Designing a small helical binder for a thioredoxin family protein

A patch made of short helical stretches and loops poses an awkward chemical problem: oily side chains lie beside charged groups and exposed backbone, and a binder has to cover the first without stranding the others away from water. Here the patch belonged to a thioredoxin family protein from Zhenhengia yiwuensis, and the binder was a 70-residue miniprotein. All structures and binding effects described here were computed, not measured in a laboratory.

Target sequence: MQEVTTKEQIQDELNGHEMVVLYFTGSTCGACQAIRSKLEAMLRTYPYVKGIEVNGMKWPHIAADYGVFTLPIFILFVRAKEVVRESKHVNLLNFEERILRYQSMLEE

Starting binder sequence: SKKERRRRKRIIKQIIKEFKKMGLYKEKIEKGLKLMSSDELEQFRFFLKYASKKYSKDPKKFLILWYKNQ

In the starting model, the binder's third and fourth helices faced the target. Binder F44, F47, A51, F62, L65 and W66 gathered around target F69, while binder F46 and Y50 lay against target P60. Salt bridges linked binder E40, K54 and K68 to target K88, D65 and E82, respectively. Each variant was compared with the parent sequence, meaning the best design so far. Mutated positions always belong to the binder.

The first variant changed F to D at position 46, and predicted binding was much weaker. The ring on helix 3 had covered target M57 and P60, whereas aspartate found no lasting partner and the binder sat differently. That hydrophobic contact probably helped hold the starting arrangement together.

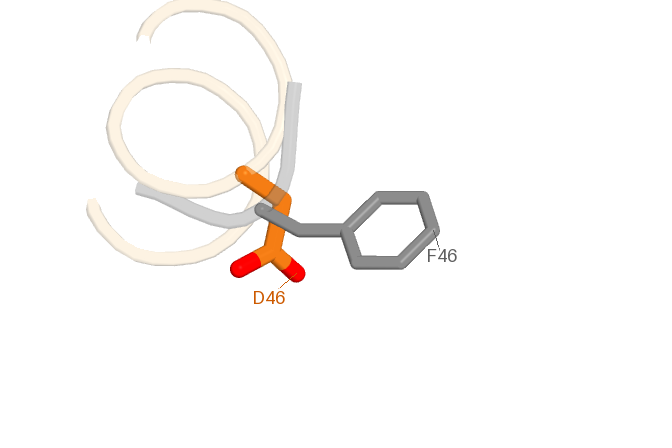
F to D at position 46, with the old binder laid onto the new pose, the old side chain gray and the new one orange; target residues, blue in close-ups, are too distant to appear. Each close-up shows one of several predicted models, with close polar atoms joined by dashes; the discussion ignores those that don't recur across predictions.

Next came F to Y at position 44, F to I at 46, L to K at 65 and K to F at 68, which together scored far below the parent sequence. No reliable complex emerged. The mutations altered hydrophobic contacts with target M57, P60 and F69 and removed the charge paired with target E82, so the cause could not be singled out.

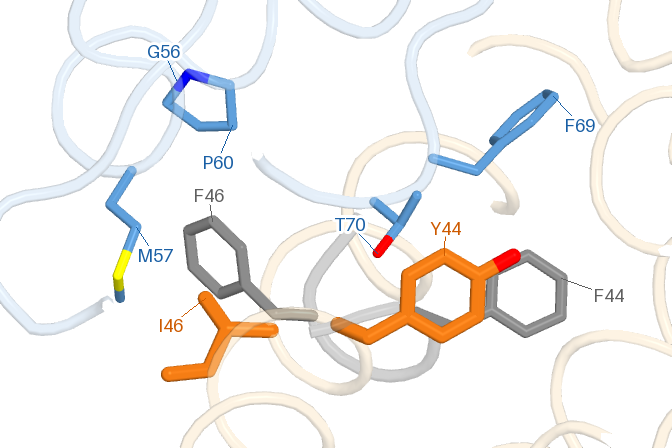
F to I at position 46 and F to Y at 44, with target G56, M57, P60, F69 and T70.

With M to K at position 22, Q to F at 43, P to A at 59 and W to L at 66, the modelled interaction got stronger. Q43 had hydrogen-bonded to the backbone of target L71. Its replacement spread across target G56, M57, A63, V68, F69, T70 and L71, a largely nonpolar surface suited to a ring. The binder shifted: its F46 and F47 left target M57, and F47 gained target A64, G67 and V68. On helix 4, A59 reached target F69 and L66 lost it, while position 22 stayed outside the interface. F43 was a plausible source of the gain, though it was not tested alone. This variant became the parent sequence.

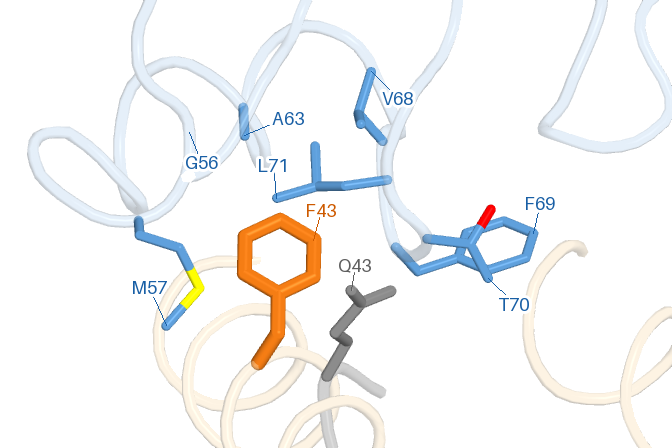
Q to F at position 43, with target G56, M57, A63, V68, F69, T70 and L71.

Combining F to L at position 46, F to W at 47, Y to N at 50 and A to K at 51 was expected to reduce affinity sharply. The binder could not be placed with confidence. Rings beside target P60 and H61 were gone, and tryptophan may have been too bulky for the space by target V68 and F69.

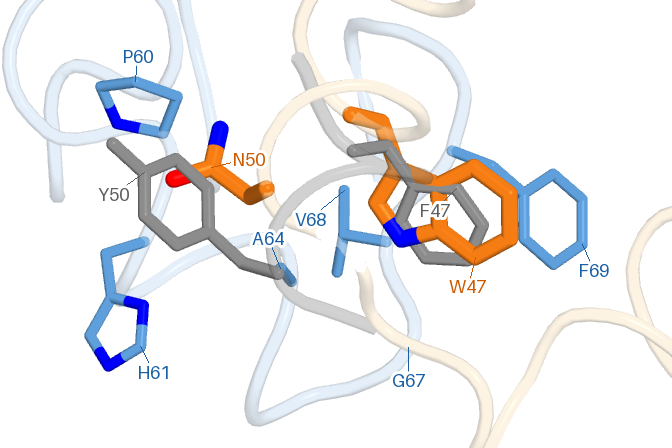
F to W at position 47 and Y to N at 50, with target P60, H61, A64, G67, V68 and F69.

Changing K to R at position 20 left predicted binding essentially unchanged. This helix 1 position kept its positive charge and had no persistent contact with the target either way. The parent sequence was retained.

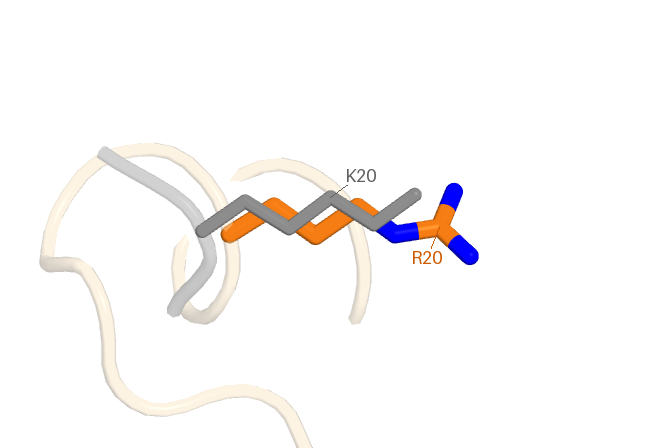
K to R at position 20, with no target residue near enough to be drawn.

A variant carrying F to M at position 47, A to V at 51 and Y to L at 55 ranked much lower. M47 reached target P60 and A63 but gave up G67 and V68. V51 only grazed target A64, as alanine had, and L55 lost the tyrosine's contact with target Y66 and G67. Flat rings may fit better than aliphatic chains against the backbone that glycine leaves exposed.

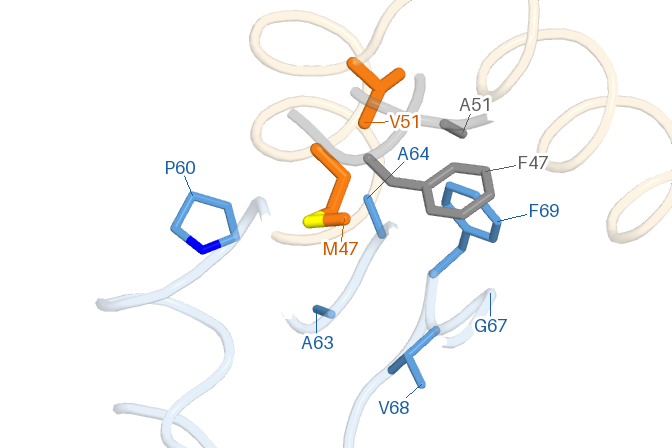
F to M at position 47 and A to V at 51, with target P60, A63, A64, G67, V68 and F69.

Predicted binding fell steeply with D to N at position 39, F to E at 43, F to E at 46 and F to T at 62. No dependable pose was found. D39 had made no stable contact, but the rings had covered target M57, P60 and F69. A carboxylate at position 43 would likely be costly to bury on so nonpolar a surface.

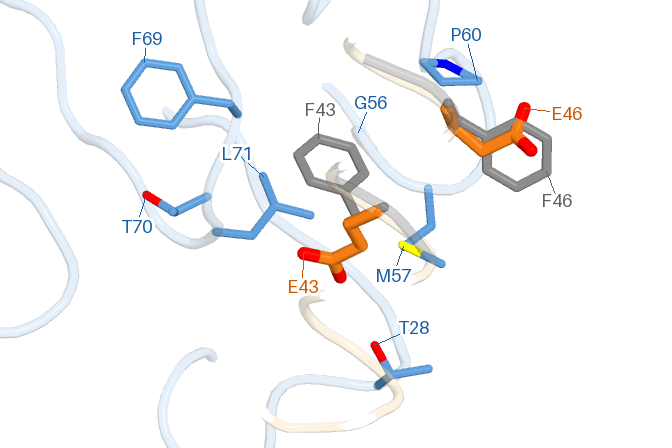
F to E at positions 43 and 46, laid onto the earlier pose, with target M57, P60, F69, T70 and L71.

The single mutation Y to N at position 55 scored far below the parent sequence, leaving the complex uncertain. The tyrosine on helix 4 had rested on target Y66 and G67, and a short polar amide presumably could not replace that broad contact.

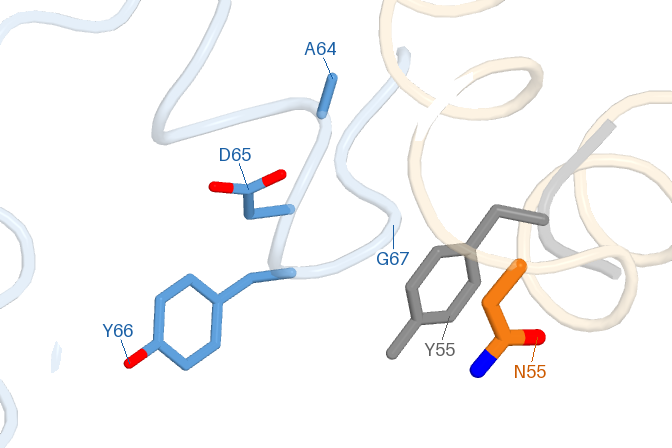
Y to N at position 55, laid onto the earlier pose, with target A64, D65, Y66 and G67.

On its own, F to Y at position 44 made the modelled interaction much weaker, with no trustworthy pose. F44 had touched target F69. Tyrosine adds only a hydroxyl, which suggested that this spot lacked either the room or a hydrogen-bond partner for it.

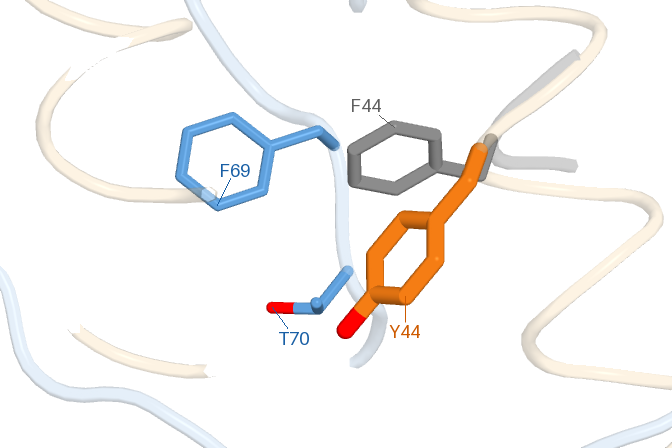
F to Y at position 44, laid onto the earlier pose, with target F69 and T70.

Replacing A with G at position 59 was expected to reduce affinity greatly. Again the binding arrangement was unresolved. Glycine removed the methyl group that met target F69, and its flexibility may also have loosened helix 4.

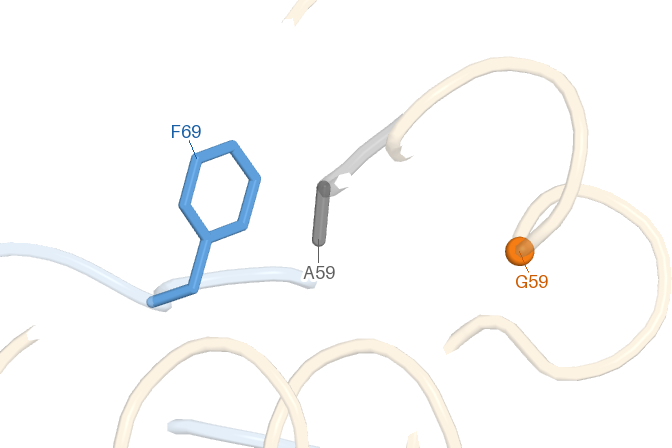
A to G at position 59, laid onto the earlier pose, with target F69.

Together, D to Y at position 39, F to Y at 47 and A to G at 59 ranked far lower. Y39 found new contacts with target T28, C29 and M57, and Y47 kept the phenylalanine's partners, but G59 only brushed target F69. The glycine had already been costly alone, so the effect of the tyrosines remained unclear.

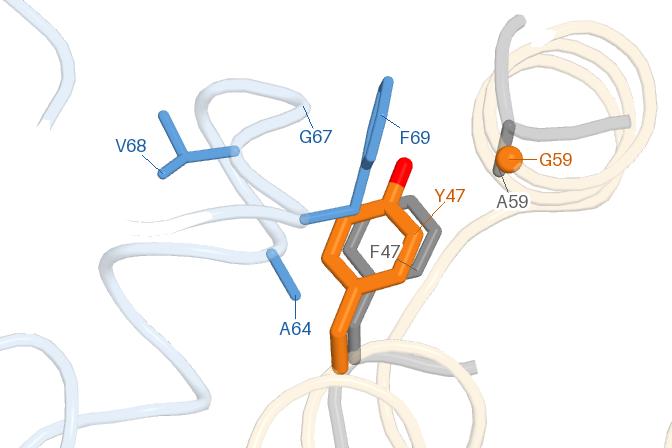
F to Y at position 47 and A to G at 59, with target A64, G67, V68 and F69.

Predicted binding was stronger after F to M at position 44, D to S at 58 and F to Y at 62. M44 still touched target F69, and Y62 kept both target F69 and T70. S58 settled against F69, which the aspartate had only skimmed. Removing a charge beside that ring may have helped, as might methionine's flexibility, but their shares could not be separated. All three were carried into the new parent sequence.

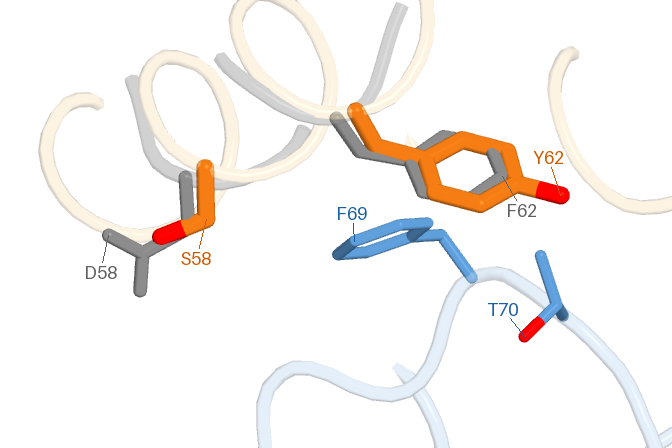
F to Y at position 62 and D to S at 58, with target F69 and T70.

In this background, F to D at position 46 scored above the parent sequence and was kept. Aspartate touched target P60, just as the ring had, so the contacts did not explain the gain. The same mutation had been very costly at the start, when F46 also covered target M57. With binder F43 now covering that methionine, the ring at 46 had probably become dispensable.

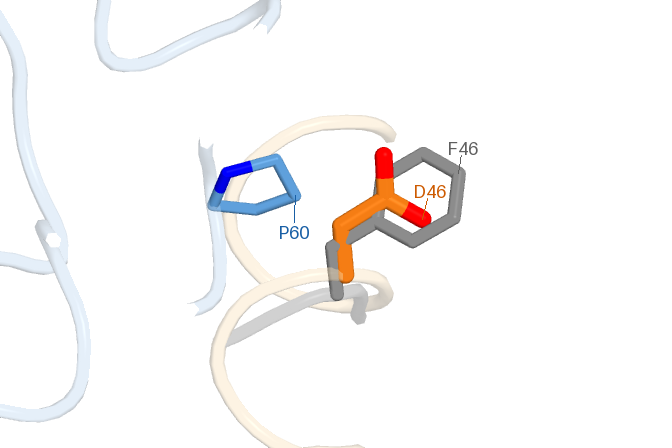
F to D at position 46, with target P60.

The mutations F to Q at position 43, F to L at 47, Y to Q at 50 and S to L at 58 gave far weaker predicted binding. No convincing complex formed in the model. Helix 3 had lost the rings spanning target M57 to L71, and leucine may have crowded target F69 where serine had fitted.

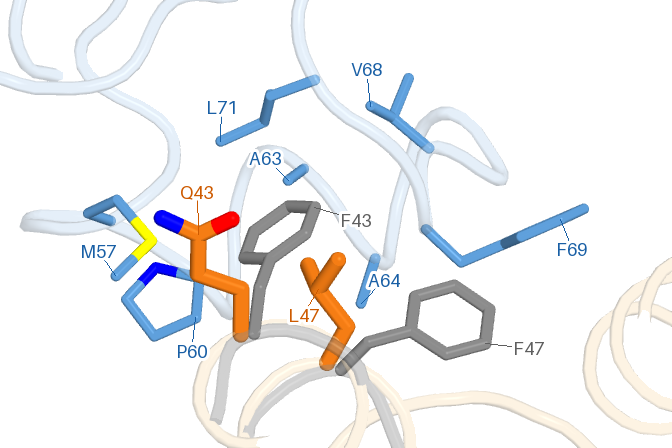
F to Q at position 43 and F to L at 47, laid onto the earlier pose, with target M57, P60, A63, V68, F69 and L71.

Another variant, with F to G at position 43, F to L at 47 and A to E at 51, ranked well below the parent sequence, by a large margin. Its placement was unreliable. Glycine offered no side chain to cover target M57 and L71, leucine had less surface for target V68 and F69, and glutamate put a charge near target A64. Any of these could have contributed.

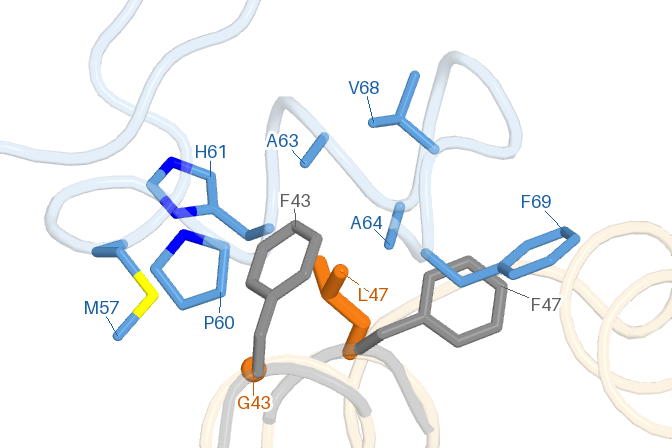
F to G at position 43 and F to L at 47, laid onto the earlier pose, with target M57, P60, A63, A64, V68 and F69.

With F to I at position 47, Y to H at 50 and Y to T at 62, the modelled interaction got much weaker. Like methionine earlier, I47 traded target G67 and V68 for P60 and A63. H50 preserved contact with target P60 and H61, but T62 no longer reached target F69 or T70, and binder D46 left target P60. A new hydrogen bond from binder Y55 to the backbone of target D65 apparently could not offset the lost packing.

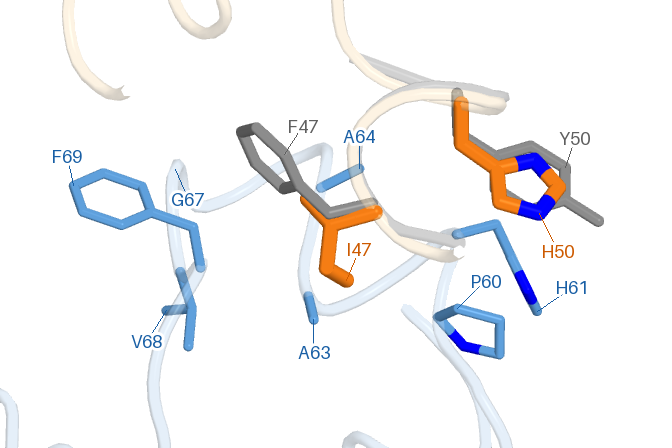
F to I at position 47 and Y to H at 50, with target P60, H61, A63, A64, G67, V68 and F69.

The best design overall carried K22, F43, M44, D46, S58, A59, Y62 and L66. It ranked far above the starting binder, and its interface was predicted with confidence.

Final binder sequence: SKKERRRRKRIIKQIIKEFKKKGLYKEKIEKGLKLMSSDELEFMRDFLKYASKKYSKSAKKYLILLYKNQ

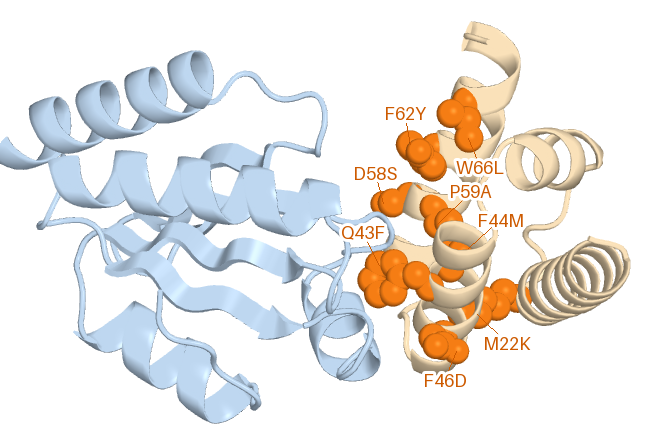
The final complex, with the target pale blue, the binder pale orange and side chains that differ from the start shown as orange spheres.

The predictions favored a binder that enclosed target F69 and covered the nonpolar surface beside it. Phenylalanines at binder positions 43 and 47 formed the center, flanked by Y50 on target P60 and H61, Y55 on target Y66 and G67, and Y62 on target F69 and T70. Of these rings, only Y55 was shown to matter by a single mutation away from it. Close to target F69, the models favored methionine or phenylalanine at 44 and small side chains at 58 and 59, serine and alanine. At the edge, binder E40 kept its salt bridge to target K88, and aspartate suited position 46 only in the later background that included F43. The predictions argued against tyrosine at 44, asparagine at 55, glycine at 59, and combinations that replaced the central phenylalanines.